# Editing a nanobody against a DUF2750 protein

The target is a DUF2750 domain-containing protein from Gammaproteobacteria.

Target sequence: MSDTLNDTAQFTPEQRLSYLVKECIANKQVWILTDQDGCVMLNTEDEDCTPVWPSEAFAQAWATGEWSECEPKAIDLKTWHSRWTHGLEDDDVAIAVFPSEDEEGLVISAQEFDFELKTKAKK

Starting binder, a 117-residue nanobody: QLQLVESGGGLVQAGGSLRLSCTASGSTYRMGWFRQGPGKEREFVASILWRRGKTYYVDSVKGRFTISRDNAKNTLYLQMNSLKSEDTAVYYCAAARRFDPGEYTHWGKGTRVTVSS

The predicted pose of the binder on its target:
């Protein structure tokens, strides 16, 4: 049994953010879900966001239902900081932090996510 | 498959106006206009986020061109005023179905705009 998937199921939204940031820094990449049209978009009543995950396995596990044709894709941190953060900010697209099947998780700005990655990487 | 059909191009005198249209066969995340002038590379002109209506323009057309959309008809417009000879180009409608930084995945065949001096 994979303890990682079971352990994170009980995380608070803040713990999911901390775990996400830690894993993205350690592996130097951010995982998204994509197809040939682009990345998954979640439209809430309040705003548009795109979900991100700490690993391929977590992204793959979320790819169900209407998203079953999507595939995980890693965006290296250099590209994330230089292209993705700016593109998301330009379009007012937020980040859905490590959502699970049953929970949306936190939604934070691309700028705030970028800040977390940069400040925690100094450790 | 998403299809994009432009119309509205033509010959116009400098200082004149034209309105381009582009009809999409399905939903989009972002639509935009690009143009390619003689001997030049294709360049961005303007774009609009379909759901939210936020617009972006290249500096050389600000104040002269207006991008807009009609959600009910899935139609994108470019109102071009105060046209200059340097606006002469083939104008292409482009669309993205979802967010992908700087990526447009579907393109129309283009409509020619010629601005005579």

The site on the target combines hydrophobic residues (Met41, Trp84, Leu88) with many acidic ones (Asp35, Asp37, Asp48, Asp90 to Asp92). Numbering is sequential along each chain, with no antibody scheme.

Plausible as they are, all structures and binding effects here are computed, not measured. Each mutant is made from the working design, initially the starting binder, and compared with it.

## R98L and P101H

Binder Arg98 forms a salt bridge with target Asp35, and binder Pro101 rests against target Arg83 and Trp84. What do R98L and P101H do to affinity?

Prediction: They lower it sharply. No reliable pose emerges, and neither edit can be blamed alone.

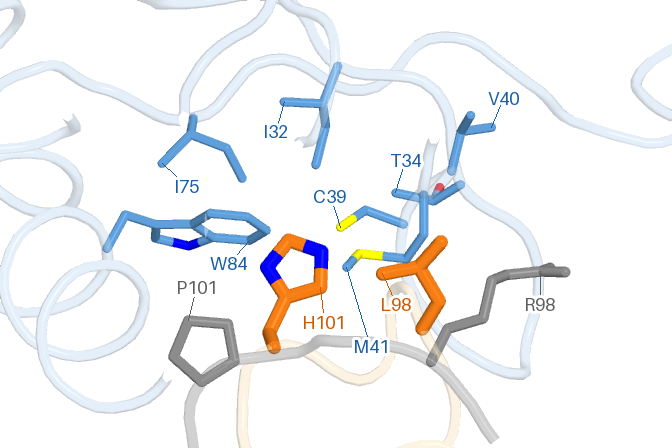
R98L and P101H overlaid on the earlier pose, with old side chains gray, new ones orange and target residues, including Cys39 and Trp84, blue. In every panel, a dashed line is a polar contact in that particular model; the text goes by what most predictions agree on, which may be fewer bonds.

## L49I and F99Y

Binder Leu49 touches target Asp91, while binder Phe99 nestles among target Met41, Trp84 and Leu88. L49I with F99Y: good idea or bad idea for binding?

Prediction: Bad idea; binding drops. Tyr99 adds hydrogen bonds, including one to target Asp91, but binder Tyr29 loses its hold on that residue. Burying a hydroxyl may be costly, though either edit could be responsible.

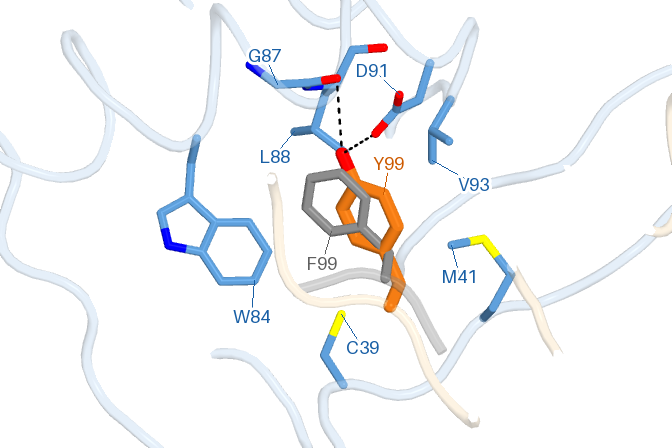
F99Y among target Met41, Trp84, Leu88 and Asp91.

## L49R

Binder Leu49 lies against target Asp91. Would L49R strengthen the grip?

Prediction: No, it weakens it greatly, leaving no dependable pose. Despite its complementary charge, arginine may not fit here.

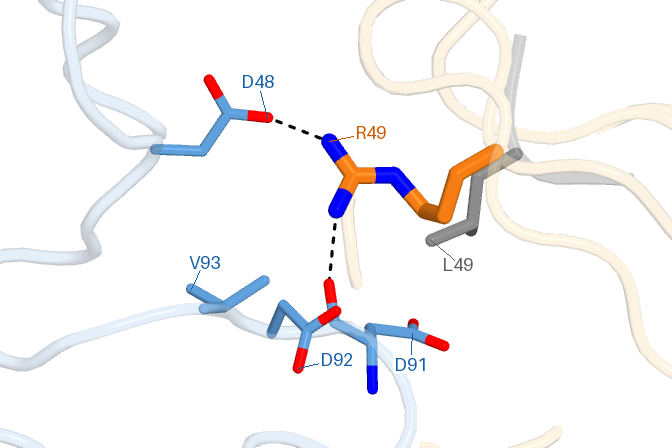
L49R near target Asp48, Asp91 and Asp92.

## R51H

Binder Arg51 touches target Asn43 and pairs with target Asp48. R51H: keep or toss, binding-wise?

Prediction: Toss; binding worsens. Histidine keeps the Asn43 contact but loses the salt bridge, which probably explains the decline.

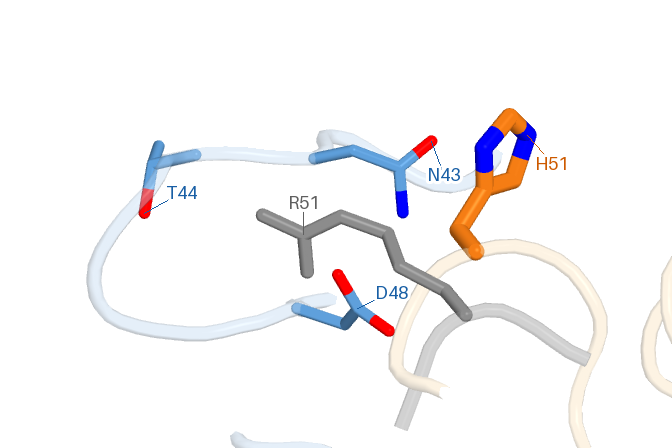
R51H beside target Asn43 and Asp48.

## L49N

Binder Leu49 offers target Asp91 a nonpolar surface. True or false: the L49N mutant binds less tightly than the working design.

Prediction: True. Asparagine hardly reaches Asp91, and binder Tyr56 loses its hydrogen bond there, suggesting that leucine supports neighboring contacts.

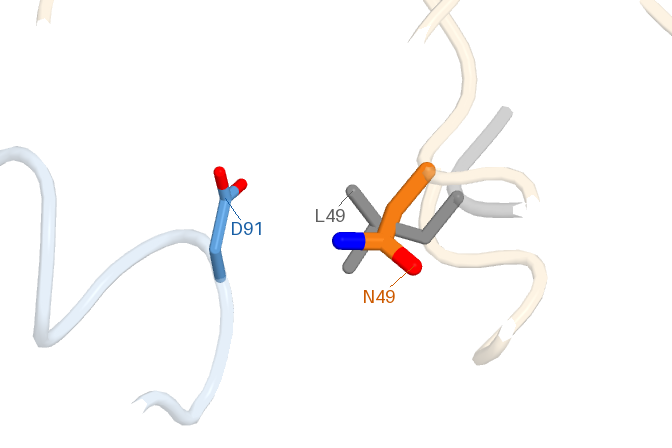
L49N with target Asp91.

## R52K

Binder Arg52 only grazes target Glu47 and Asp48. What does R52K do to affinity?

Prediction: Nothing meaningful; affinity holds steady. Lysine gains a salt bridge to Asp48 and hydrogen bonds to the target backbone, so the contacts do not explain the tie. Arg52 stays.

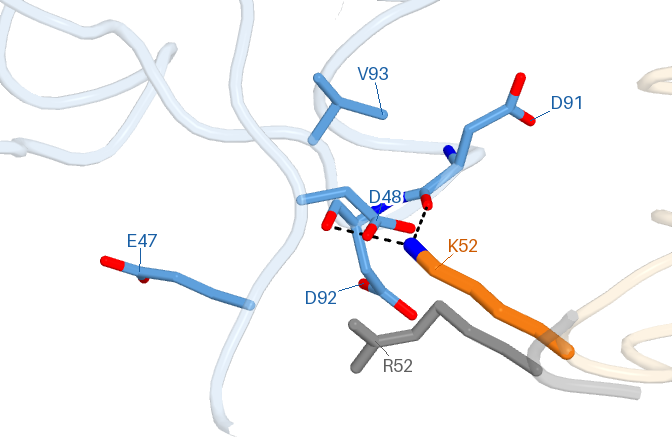
R52K near target Asp48, Asp91 and Asp92.

## F99L

Binder Phe99 contacts target Cys39, Met41, Trp84, Gly87, Leu88 and Asp91. Is F99L a good or bad idea for binding?

Prediction: Bad idea; binding drops. Leucine retains only Cys39 and Leu88, probably because it fills less of the pocket.

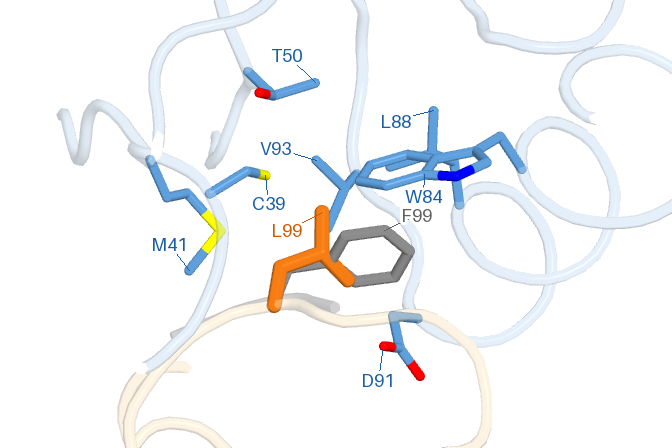
F99L among target Cys39, Met41, Trp84 and Leu88.

## L49Q

Binder Leu49 leans on target Asp91. Would L49Q tighten the binder's hold?

Prediction: No, it loosens it. Glutamine merely brushes target Asp48 and Asp91, apparently packing less well than leucine.

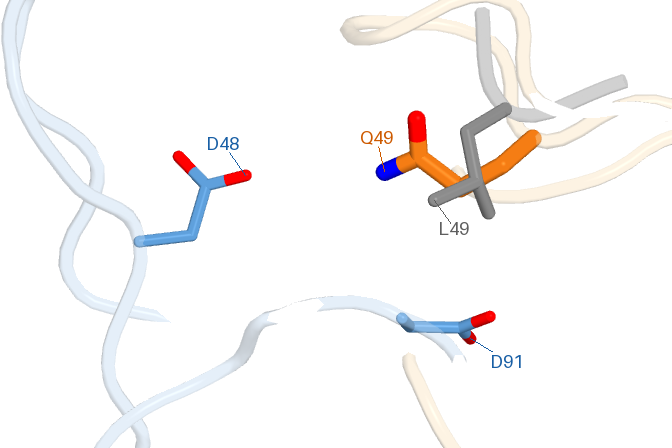
L49Q near target Asp48 and Asp91.

## R51N and F99H

Binder Arg51 pairs with target Asp48, and binder Phe99 fills the hydrophobic pocket. R51N with F99H: keep or toss?

Prediction: Toss; binding worsens greatly, and the pose is uncertain. Losing a charge and making the ring more polar may both contribute.

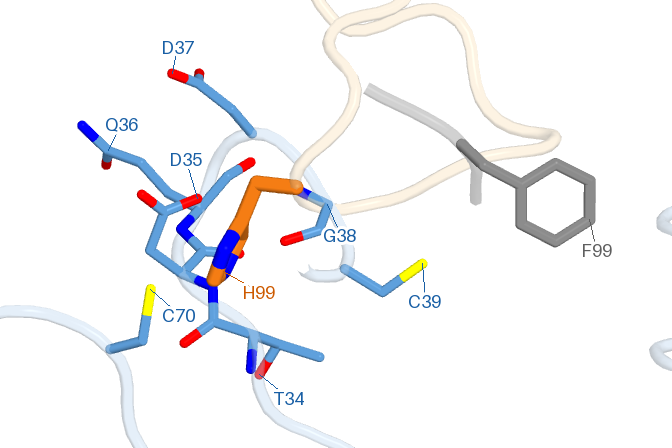
F99H overlaid on the earlier pose, near target Asp35, Asp37 and Cys39.

## E103D

Binder Glu103 makes only glancing contact with target Arg83. True or false: E103D makes binding less tight.

Prediction: False; binding is roughly equal. The shorter aspartate has no lasting target contact, and there was probably little to lose. Glu103 stays.

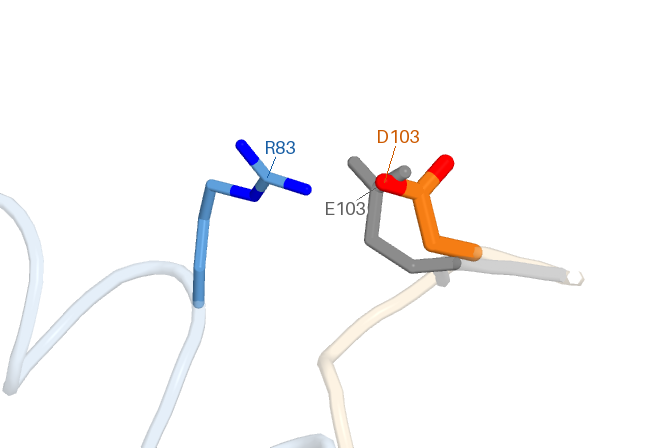
E103D with target Arg83.

## R98K and F99H

Binder Arg98 pairs with target Asp35, while binder Phe99 meets target Trp84 and Leu88. What do R98K and F99H do to affinity?

Prediction: They lower it steeply, with no trustworthy pose. Lysine preserves the charge, so arginine's shape, phenylalanine's nonpolar ring or both may matter.

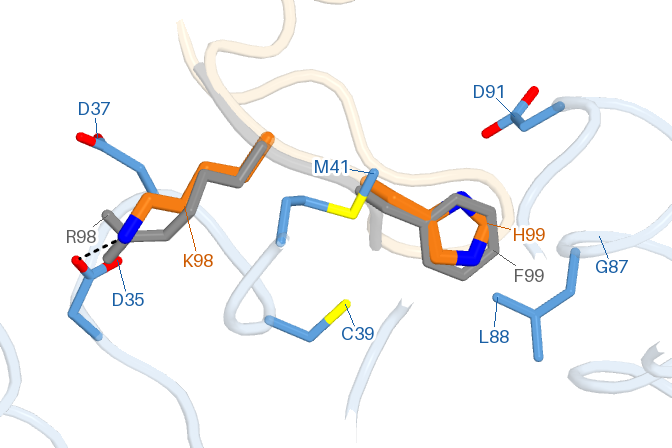
R98K and F99H near target Asp35, Asp37, Met41 and Leu88.

## K54D

Binder Lys54 bonds to the backbone of target Asp90 and forms a salt bridge with target Asp92. K54D: good idea or bad?

Prediction: Bad idea; binding drops. The pose is unresolved, but repulsion between acids is a likely cause.

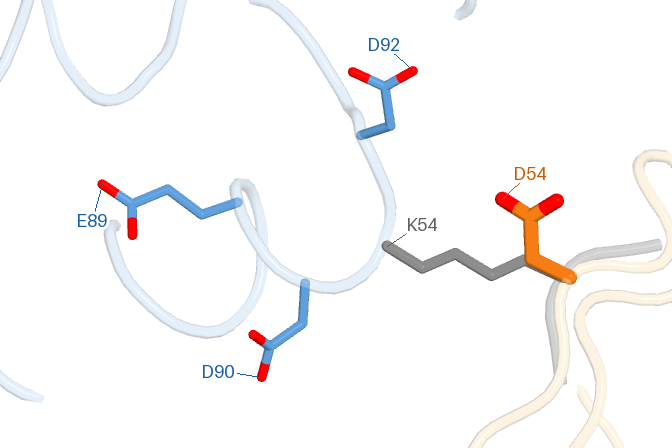
K54D near target Glu89, Asp90 and Asp92.

## Y56H and R98F

Binder Tyr56 hydrogen-bonds to target Asp90 and Asp91, and binder Arg98 pairs with target Asp35. Would Y56H with R98F strengthen the grip?

Prediction: No, it weakens it. His56 keeps just the bond to Asp90's backbone, and Phe98 touches only target Asp37. Lost polar contacts at either position could be responsible.

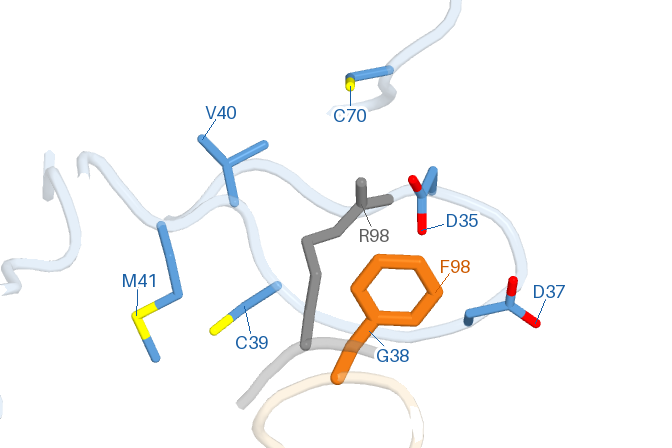
R98F near target Asp35, Asp37 and Gly38.

## F99R

Binder Phe99 sits against target Met41, Trp84 and Leu88. F99R: keep or toss, binding-wise?

Prediction: Toss; binding is far worse. No convincing pose forms, plausibly because this pocket resists a buried charge.

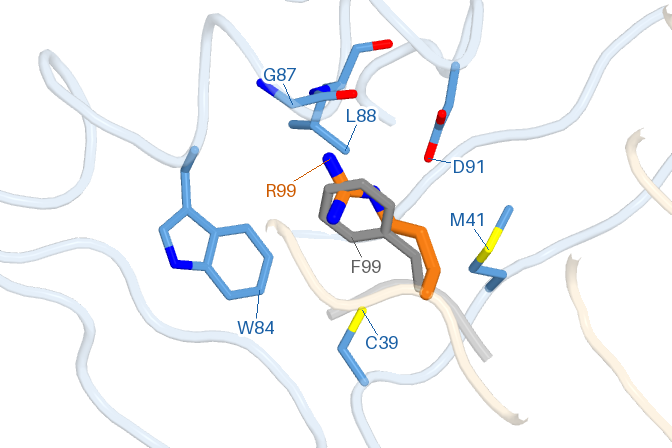
F99R among target Met41, Trp84 and Leu88.

## P101D and E103D

Binder Pro101 lies on target Arg83 and Trp84, and binder Glu103 skims Arg83. True or false: P101D with E103D binds less tightly.

Prediction: True, far less tightly, and without a reliable pose. Since E103D alone is neutral, P101D is the likelier cause, perhaps through lost packing and loop rigidity.

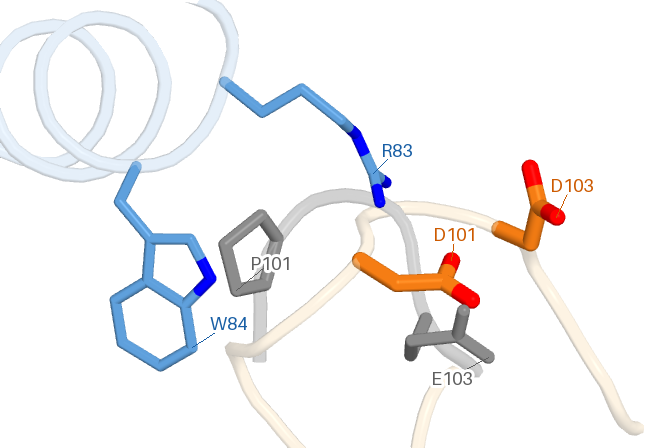
P101D and E103D near target Arg83 and Trp84.

## A96R

Binder Ala96 has no consistent target contact. What does A96R do to affinity?

Prediction: It raises it, and A96R joins the working design. Arginine only brushes target Asp37 and Gly38, while binder Arg98 gains contact with target Trp67. Extra positive charge near an acidic surface may explain more than these contacts do.

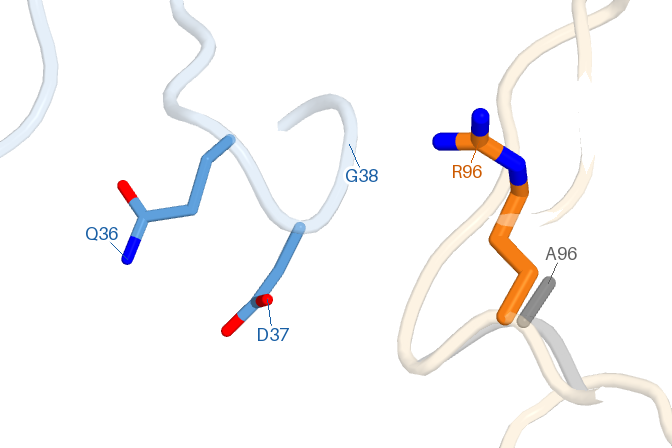
A96R near target Gln36, Asp37 and Gly38.

## Y29L and Y56A

In the working design, Tyr29 touches target Met41 and hydrogen-bonds to target Asp91, while binder Tyr56 bonds to target Asp90's backbone. Y29L with Y56A: good idea or bad for binding?

Prediction: Good idea; affinity rises, and both edits are kept. Leu29 nestles against target Met41, Asp91 and Val93. Ala56 loses contact, but binder Arg30 now bonds to Asp90's backbone. A better nonpolar fit may help, though neither edit is tested alone.

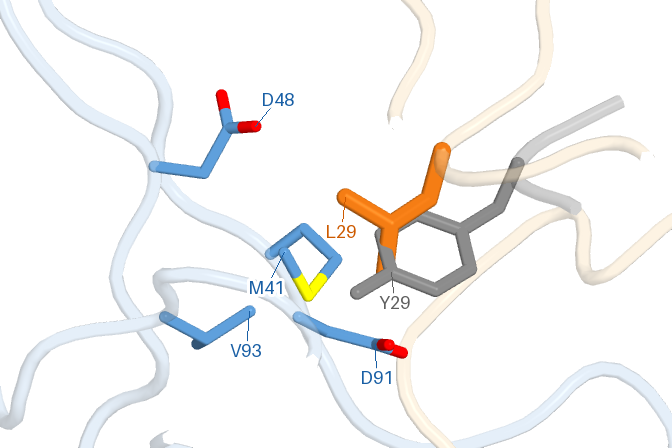
Y29L beside target Met41, Asp91 and Val93.

## D100Y

Binder Asp100 scarcely meets target Gly38. Would D100Y strengthen the grip?

Prediction: Yes, it strengthens binding, and the edit is kept. Tyrosine hydrogen-bonds to target Lys73 and rests against target Trp84, while binder Arg98 regains a backbone bond to target Asp37. The added contacts and the removal of a negative charge may both help.

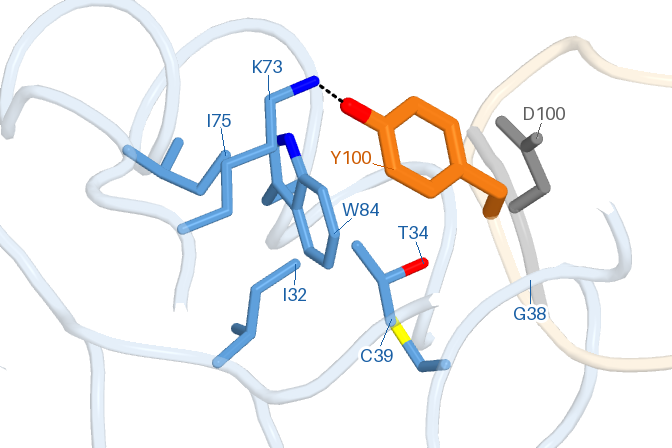
D100Y near target Gly38, Lys73 and Trp84.

## Which design comes out best?

The design carrying Y29L, Y56A, A96R and D100Y is predicted to bind far better than the start, with a confidently modelled interface. In it, binder Arg96 forms a salt bridge with target Asp91.

Final sequence: QLQLVESGGGLVQAGGSLRLSCTASGSTLRMGWFRQGPGKEREFVASILWRRGKTAYVDSVKGRFTISRDNAKNTLYLQMNSLKSEDTAVYYCAARRRFYPGEYTHWGKGTRVTVSS

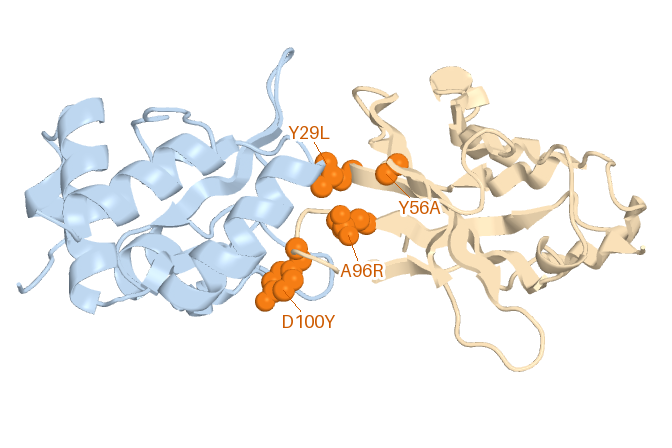
The final complex, with the target pale blue, the binder pale orange and the changed side chains as orange spheres.

## What does this target want from a binder?

The predictions favor a hydrophobic center surrounded by positive charge. On the binder, Phe99 fills the pocket, Tyr100 and Pro101 cover target Trp84, and leucines at 29 and 49 pack around target Asp91. Binder arginines at 30, 51, 96, 97 and 98, together with Lys54, pair with the target's aspartates. Binder positions 52 and 103 tolerate conservative edits, and 56 can be small, at least alongside Leu29.

The predictions disfavor a smaller or charged side chain at binder position 99, polar ones at 49, acids at 54 and probably 101, and the loss of existing salt bridges. Positive charge appears useful only where it fits: arginine is favored in place of Ala96, but strongly disfavored in place of Leu49 or Phe99.